The target was a c-type cytochrome from Methylococcaceae, or possibly one domain of it. Its site combined a hydrophobic helix near the N-terminus, a more polar helix further along, and a proline-rich loop with its neighboring segments. All structures and binding outcomes described here were computed, not measured.

Target sequence: MMPQHGLWTMAAAAFFLLSAFDAGSARADALSMNALREVLNVRPQGDAQVGAALFAATGCAGCHGEAGISANPEWPILAGQRSPYLYKMLLDYRAGRMQGQGAGMMAAVTANLNEQQISDLAEWLSRQTRPMLIRHTGREPAVLKGDRSRLIPPCEACHGANGQGWDLQPTLAGQHRAYLVSVLNRFKSGERNNDINAGMAQIARKLNEQEISALADYYGK

The starting binder, a helical minibinder of 67 residues: MKSREELIEEIKELLKEAIEKALKHSDEAWLKAWKLVKEFLYKYENDGNPEALREIIKKAKELIASM

Here is the predicted structure of the unmutated complex.
Amino acid sequence: MMPQHGLWTMAAAAFFLLSAFDAGSARADALSMNALREVLNVRPQGDAQVGAALFAATGCAGCHGEAGISANPEWPILAGQRSPYLYKMLLDYRAGRMQGQGAGMMAAVTANLNEQQISDLAEWLSRQTRPMLIRHTGREPAVLKGDRSRLIPPCEACHGANGQGWDLQPTLAGQHRAYLVSVLNRFKSGERNNDINAGMAQIARKLNEQEISALADYYGK
Amino acid sequence: MKSREELIEEIKELLKEAIEKALKHSDEAWLKAWKLVKEFLYKYENDGNPEALREIIKKAKELIASM
């Protein structure tokens, strides 16, 4: 009988996330925090007025709505999203790091944007008002607080107590439910792997479909 | 004074200990430990200065002592 094996998996999970400071071999498939930080340190300061004009001129509104509030629940609401997160995502699309539905379209749209233009778009979108937060249930899913037995961190540790996001951790609150379900399933399957140090992939692989649905009901509209 | 690299290595060891203790302690400690891991990842890469790293060391030691 080996009752202490759970303690070994505990150390492995914590060590795995902390070992994300290792450079090198994860660079191509999961952007290391060091490599991403270098890119972000030279990020130009965004001009929201220029970003508004770019958003209109490049056709972003056709899919994401006039103020970054998409009507299609499969496409993300961009209004009020964290500016550093938007910048990273646009770079990821331009670099071909995104796969699956819509990735080719977004890669094409971003192909001719330089870093200044991407920063301008990110700044403008981050200042847009997101629709009122709508939670389809009043009940918190148990997994929201994490699960020590599965080594799942609490969602709020990274995404904030109200799902408001912070820096590179996106705002979840007020996003389309269908989009949240799709993204969590893509992290779980590995179809989406642009997360820093595989942080969301590790978590998503431990979630079951009922938990994914409940989290999307809790955060989404 | 400890170098930036020495501070980073100390933080990694403290955060590993904090997670291991929090796992056996409580959901509240689990949340606090992971908030600190996130803060370290951000401050290590955003700020980079030794004072921010020393603040994280202080917080990690306080959390460990509380468990």
């Amino acid at each position: 009988m080996m009752p202490q094996h759970g303690l070994w998996t505990m150390a492995a999970a914590a060590f795995f996330l902390l070992s994300a400071f290792d450079a090198g071999s994860a660079r191509a498939d999961a952007l290391s925090m060091n490599a991403l930080r270098e890119v972000l340190n030279v990020r130009p300061q965004g001009d929201a007025q220029v970003g508004a004009a770019l958003f209109a001129a490049t056709g972003c509104a056709g899919c994401h709505g006039e103020a970054g509030i998409s009507a299609n629940p499969e496409w993300p609401i961009l209004a009020g999203q964290r500016s550093p997160y938007l910048y990273k995502m646009l770079l990821d699309y331009r670099a071909g790091r995104m796969q699956g539905q819509g990735a080719g379209m977004m890669a094409a749209v971003t192909a001719n944007l330089n870093e200044q233009q991407i920063s301008d778009l990110a700044e403008w979108l981050s200042r847009q008002t997101r629709p009122m937060l709508i939670r389809h249930t009043g009940r918190e899913p148990a997994v929201l607080k994490g699960d020590r037995s599965r080594l799942i961190p609490p969602c709020e540790a990274c995404h904030g107590a109200n799902g408001q996001g912070w820096d590179l951790q996106p705002t979840l609150a007020g996003q389309h439910r269908a989009y949240l379900v799709s993204v969590l399933n893509r992290f779980k399957s590995g179809e989406r792997n642009n997360d820093i140090n595989a942080g969301m992939a590790q978590i998503a692989r431990k979630l079951n479909e009922q938990e994914i649905s409940a989290l999307a009901d809790y955060y989404g509209k | 004074m400890k170098s930036r690299e020495e501070l980073i290595e100390e933080i990694k060891e403290l955060l590993k200990e904090a997670i291991e203790k929090a796992l056996k302690h409580s959901d509240e400690a689990w949340l606090k430990a992971w908030k600190l891991v996130k803060e370290f990842l951000y401050k290590y890469e955003n700020d980079g200065n030794p004072e921010a790293l020393r603040e994280i060391i202080k917080k990690a030691k306080e959390l460990i002592a509380s468990m």

Each variant was made from the best design up to that point, the parent sequence, and compared with it.

The first variant was L23F. In the binder's first helix, Leu23 lay against target Arg148 and Leu151 and made a backbone hydrogen bond to Arg148. Predicted binding was far weaker, and no reliable complex emerged. A rigid aromatic ring may have fitted poorly where the smaller leucine had sat.

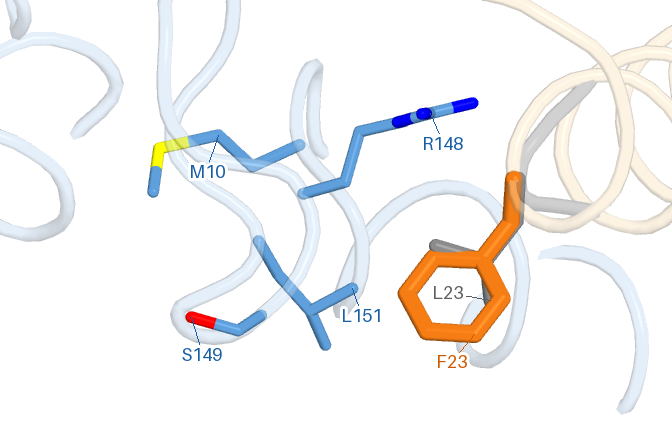
L23F beside target Met10, Arg148, Ser149 and Leu151, with the old side chain gray, the new one orange and target residues blue. Only one of the repeated predictions is pictured each time, with dashes for its possible hydrogen bonds; a bond that most other predictions lack is treated as absent in the text.

K12R changed a lysine in the same helix that rested on target Phe21. The variant ranked worse and could not be placed with confidence. The charge was preserved, so the broader guanidinium group was perhaps less suited to that hydrophobic surface.

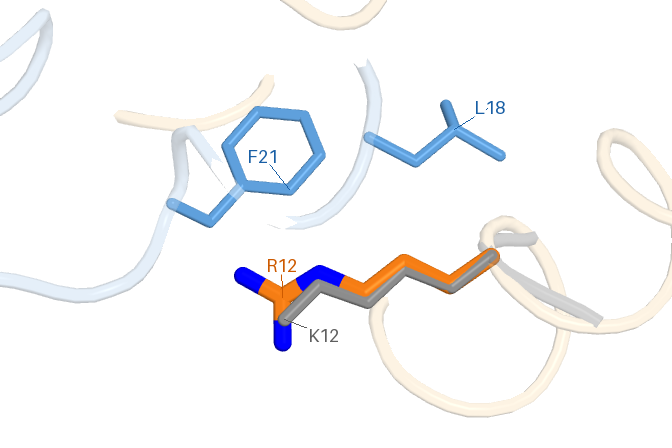
K12R overlaid on the parent's pose, with target Leu18 and Phe21.

H25T replaced a histidine at the end of the first helix that only grazed target Arg148. The ranking was essentially unchanged. Threonine was just as peripheral, suggesting that the imidazole had contributed little.

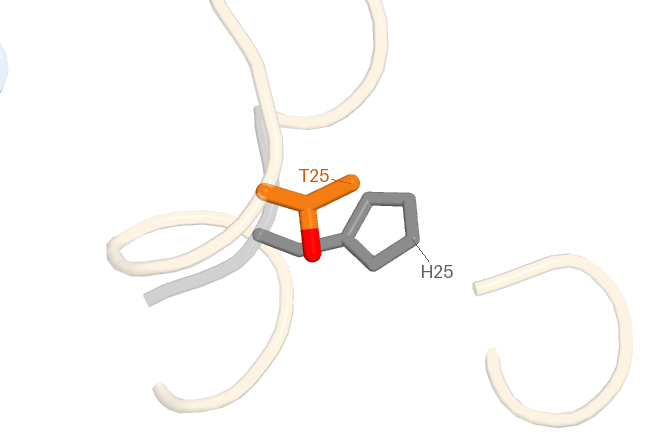
H25T, with no target residue near enough to be drawn.

Early in the second helix, D27I replaced the aspartate that formed a salt bridge with target Arg148. The calculation strongly disfavored it and found no dependable pose. Isoleucine cannot pair with a guanidinium group, so losing the salt bridge was the likely cause.

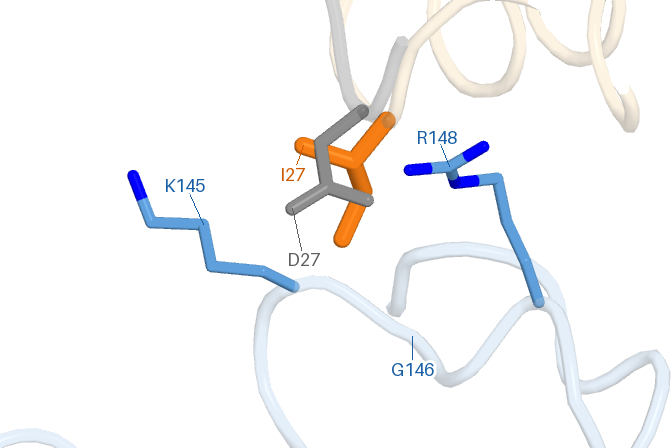
D27I overlaid on the parent's pose, with target Lys145, Gly146 and Arg148.

A22M and V37L were made together. Ala22 brushed target Arg148, while the binder's Val37 had no consistent contact with the target. The pair ranked worse, with an uncertain placement. Both mutations added bulk and might have disturbed the binder's own helix packing, but their effects could not be separated.

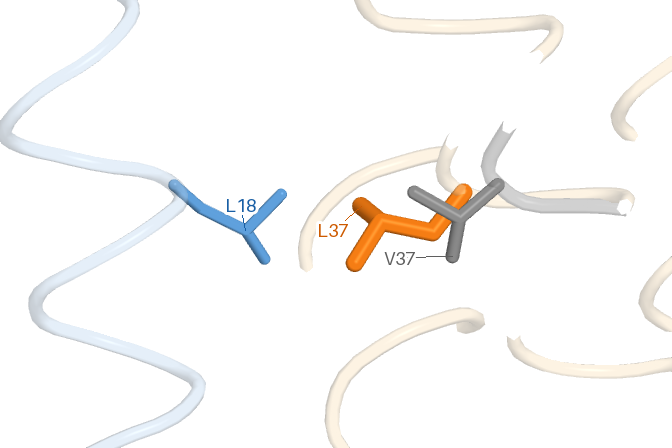
V37L near target Leu18.

E20R reversed the charge of a first-helix glutamate that lay against target Met10. This variant was predicted to bind much more weakly and had no convincing pose. The methionine contact did not readily explain so large an effect, though added positive charge may have been unwelcome on a surface facing target Arg148.

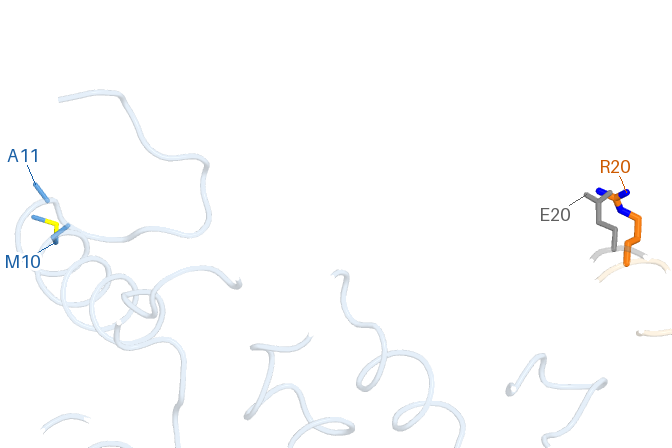
E20R with target Met10 and Ala11.

In the loop between the first two helices, S26G removed a side chain at the fringe of target Arg148. Predicted binding stayed about the same. Glycine remained marginal, and the small shifts elsewhere, including binder Lys16 reaching target Phe15 and binder Leu23 leaving target Leu151, brought no net gain.

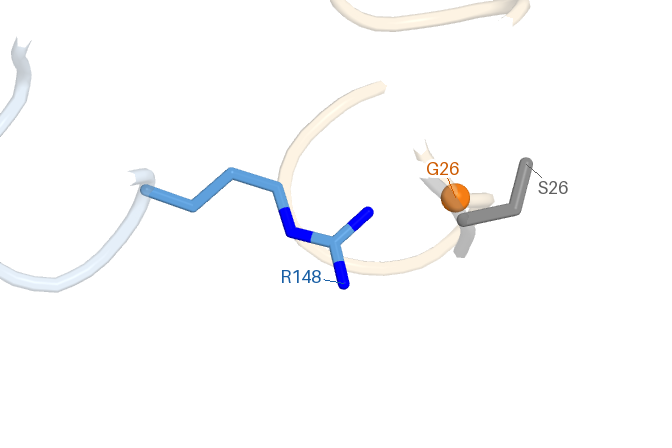
S26G next to target Arg148.

L31H and L41W altered two leucines of the second helix. Leu31 covered target Pro154, Glu156 and Ala157, and Leu41 met target Phe21. The double mutant ranked far worse, and its position on the target was unresolved. A polar ring on a largely nonpolar patch, an oversized indole, or both could have been responsible.

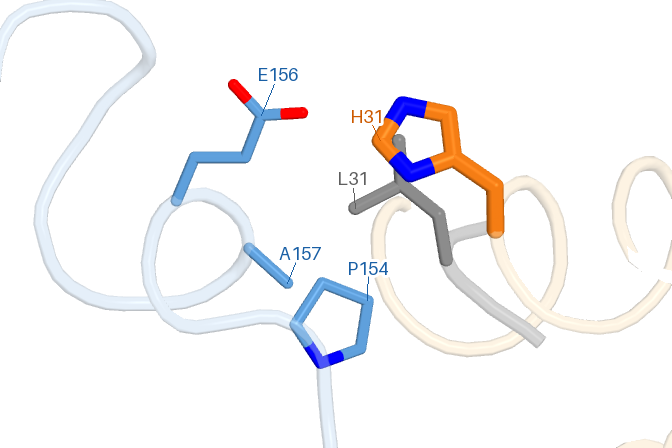
L31H with target Pro154, Glu156 and Ala157.

L41D changed the leucine on target Phe21 alone. Predicted binding was weaker, again without a trustworthy pose. A short carboxylate is a poor partner for a phenyl ring, and this position probably favored a hydrophobic side chain.

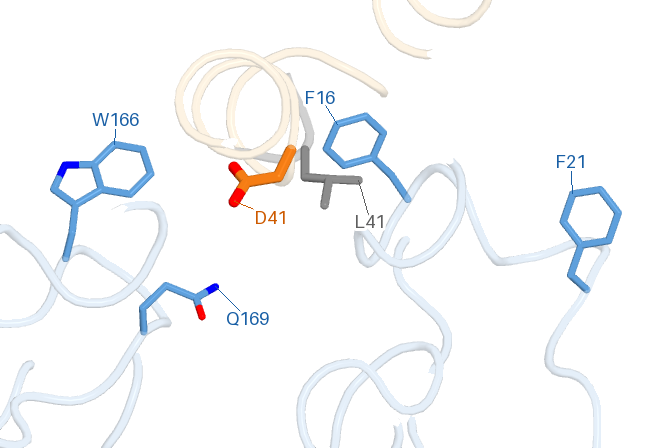
L41D among target Phe16, Phe21, Trp166 and Gln169.

K38M removed the charge from a second-helix lysine that lay on target Cys158 and Trp166. The calculation favored it, and it became the parent sequence. Methionine kept the Cys158 contact but not the one with Trp166, while binder Tyr42 traded target Asp167 for Met33 and Gln169. The gain may have come from that rearrangement as much as from the methionine itself.

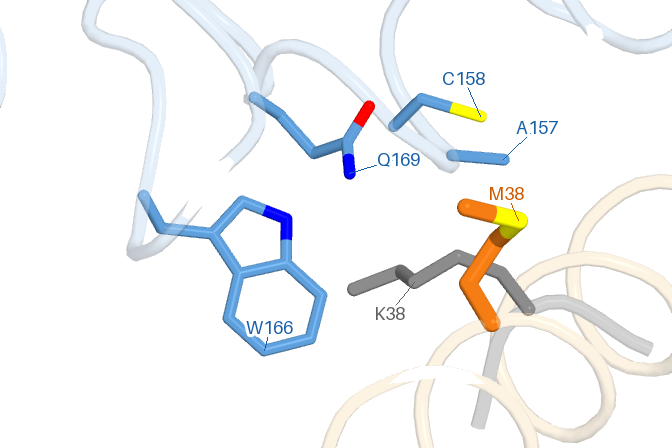
K38M with target Ala157, Cys158, Trp166 and Gln169.

L23R returned to the leucine on target Arg148 and Leu151. This variant was predicted to bind more tightly and was carried forward with Met38. Arginine preserved both the packing and the backbone hydrogen bond. Its flexible stem could presumably stand in for leucine as the phenylalanine ring could not, while offering a polar tip to the target backbone. Elsewhere, binder Met38 reached target Gln169, Tyr42 moved back to target Asp167, Glu45 came close to the like charge of that aspartate, and Asn46 slipped away from target Arg37.

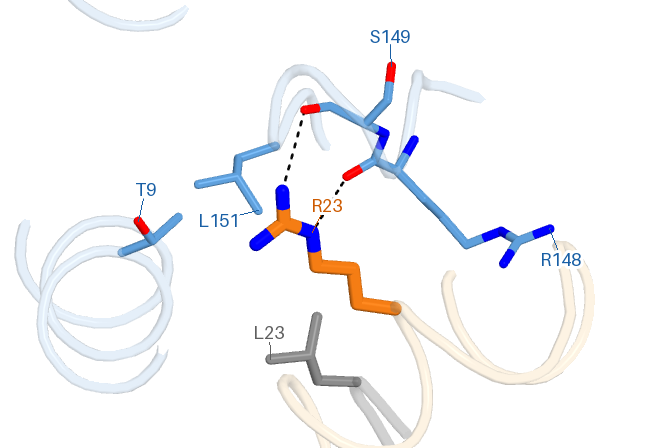
L23R with target Thr9, Arg148, Ser149 and Leu151.

H25S put a small polar residue in place of the histidine skirting target Arg148. It ranked about level with the parent sequence. Serine also stayed at the edge, although the pose shifted and binder Glu45 moved away from target Asp167. As with threonine, the position seemed to matter little.

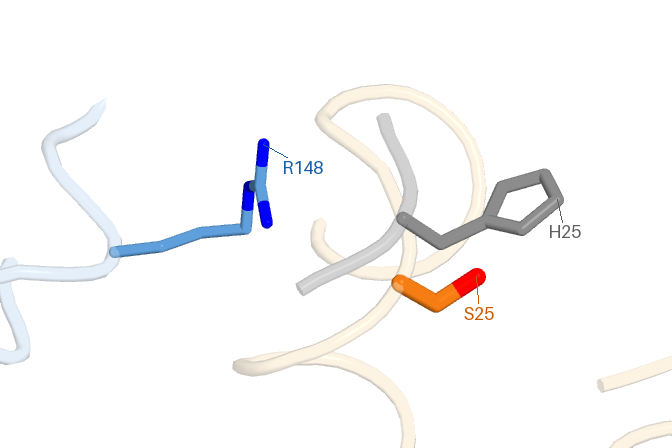
H25S near target Arg148.

K16E reversed the charge of a first-helix lysine that had no lasting target contact. The calculation showed no real preference. Glutamate only skimmed target Gln4 and Thr9, probably too lightly for its charge to count.

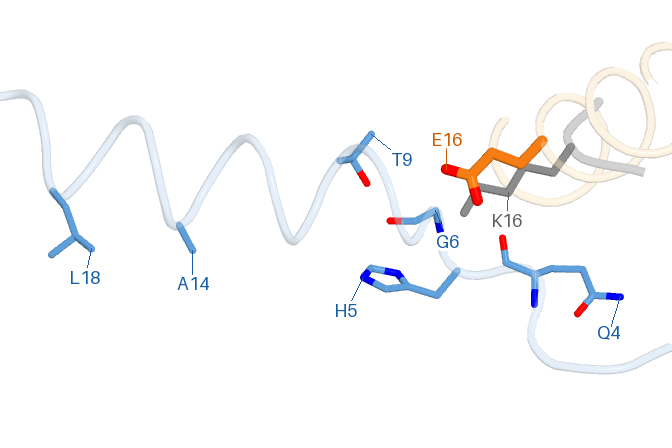
K16E with target Gln4, His5, Gly6, Thr9, Ala14 and Leu18.

R23S was combined with W34E. Arg23 lay along target Arg148 and Leu151, and the binder's Trp34 sat on target Pro153 and Pro154. Predicted binding was much weaker, and no credible complex was obtained. Both mutations removed packing surface, and one put a charge where an indole had covered prolines, so either could have accounted for the loss.

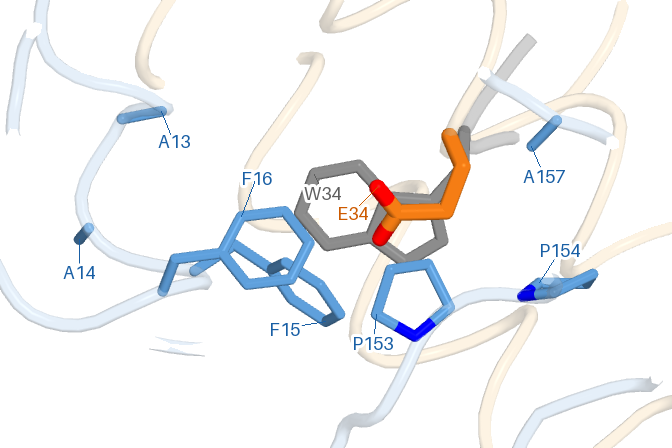
W34E with target Pro153, Pro154 and Ala157 and the stretch from Ala13 to Phe16.

M38K and N46S came together in the second helix. Met38 touched target Cys158 and Gln169, whereas Asn46 by now made only glancing contact with target Arg37. The variant ranked better and became the parent sequence. The restored lysine retained Cys158, and Ser46 settled against target Met33, Asn34 and Arg37, hydrogen bonding to the arginine. Binder Tyr42 left target Trp166 and Asp167 for Ile196, and Glu45 was no longer close to Asp167. The small hydroxyl side chain plausibly let the helix sit closer, but neither mutation was tested alone in this background.

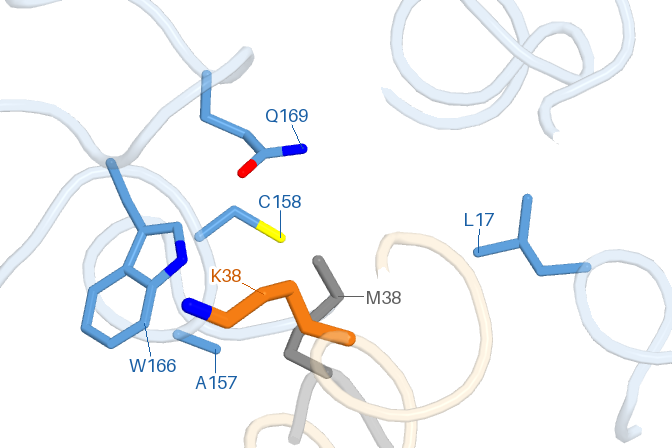
M38K with target Leu17, Ala157, Cys158, Trp166 and Gln169.

L31F with S46A changed the leucine on target Pro154, Glu156 and Ala157 and the serine against target Met33, Asn34 and Arg37. The pair was heavily disfavored. Phenylalanine kept the leucine's partners, but binder Lys35 lost target Ala157, and alanine touched only Arg37, with no hydrogen bond. New binder contacts with target Met10 and Leu18 did not compensate. The missing hydroxyl, the larger ring or both may have unsettled the helix.

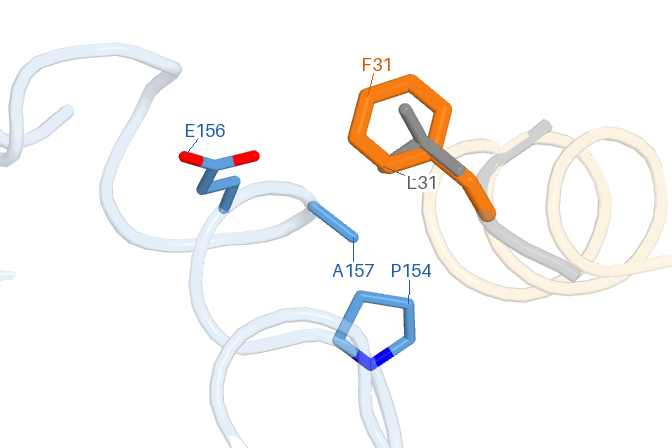
L31F with target Pro154, Glu156 and Ala157.

K24Y replaced a first-helix lysine that just reached target Arg148. It was predicted to bind more weakly. Tyrosine made no better contact, and the distant binder Ser46 lost target Met33 and Asn34. The local contacts offered no clear explanation.

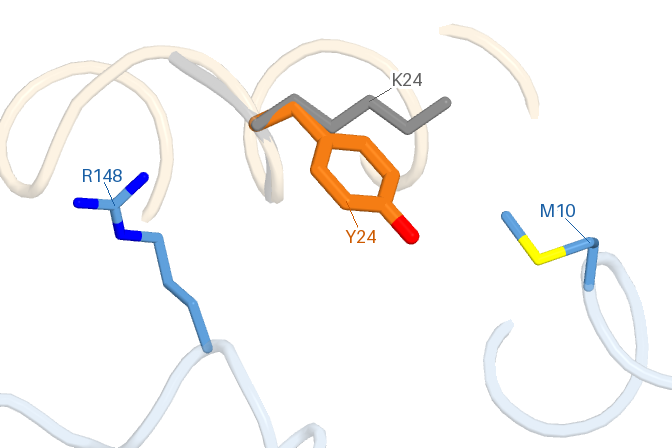
K24Y with target Met10 and Arg148.

L15M changed a first-helix leucine without a regular partner on the target. The variant ranked worse, even though methionine reached target Leu18 and binder Tyr42 gained target Met33. These added contacts did not explain the result; leucine may have supported the binder's own fold better.

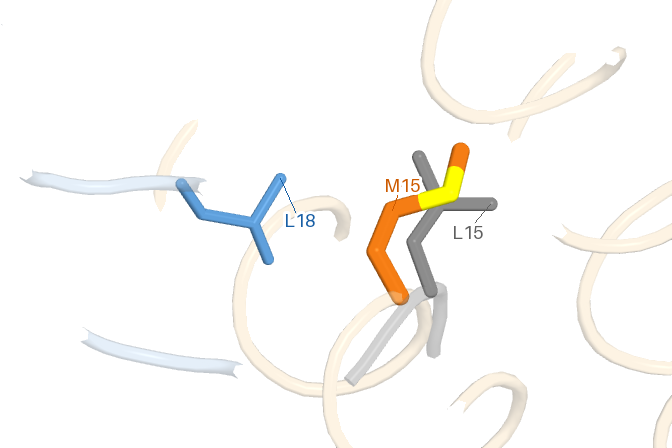
L15M beside target Leu18.

The best design overall came from the M38K and N46S variant. It differed from the start only by L23R and N46S, ranked far better, and had a confidently predicted interface.

Final sequence: MKSREELIEEIKELLKEAIEKARKHSDEAWLKAWKLVKEFLYKYESDGNPEALREIIKKAKELIASM

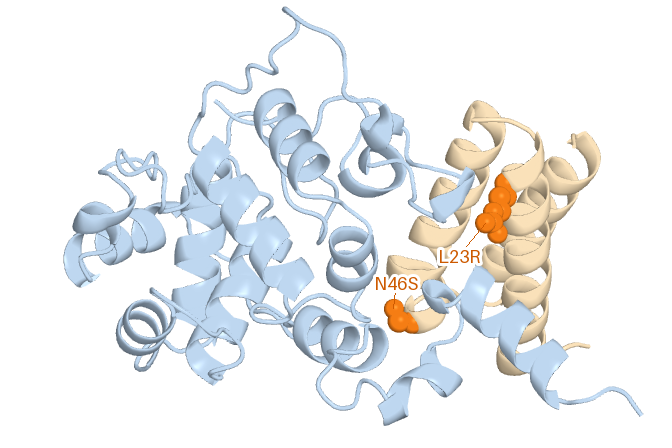
The final complex, with the target pale blue, the binder pale orange and side chains that differ from the start as orange spheres.

The predictions favored a binder that gripped target Arg148 and its adjoining loop. Binder Asp27 supplied the salt bridge, while the long, flexible Arg23 lay on target Arg148 and Leu151 and, in the final model, hydrogen bonded to the backbone of Arg148 and Ser149. Binder Trp30 and Trp34 spread their rings over the target stretch from Leu151 to Pro154, with Trp30 also bonding to the backbone of Ile152. Beside them, a medium-sized aliphatic residue at binder position 31 appeared to suit target Pro154 and Ala157, although it was only ever changed in pairs.

Further along, lysine or methionine at binder position 38 could meet target Cys158, and Tyr42 rested on target Ile196. The preferred design had a small hydrogen-bonding side chain at position 46, facing target Arg37. Binder positions 16, 25 and 26 tolerated the mutations tried. The calculation disfavored phenylalanine at binder position 23, loss of the acid at 27, aspartate at 41 and arginine at 12 or 20. Tyrosine at 24 and methionine at 15 also ranked worse, the latter showing that extra contacts alone did not ensure stronger predicted binding.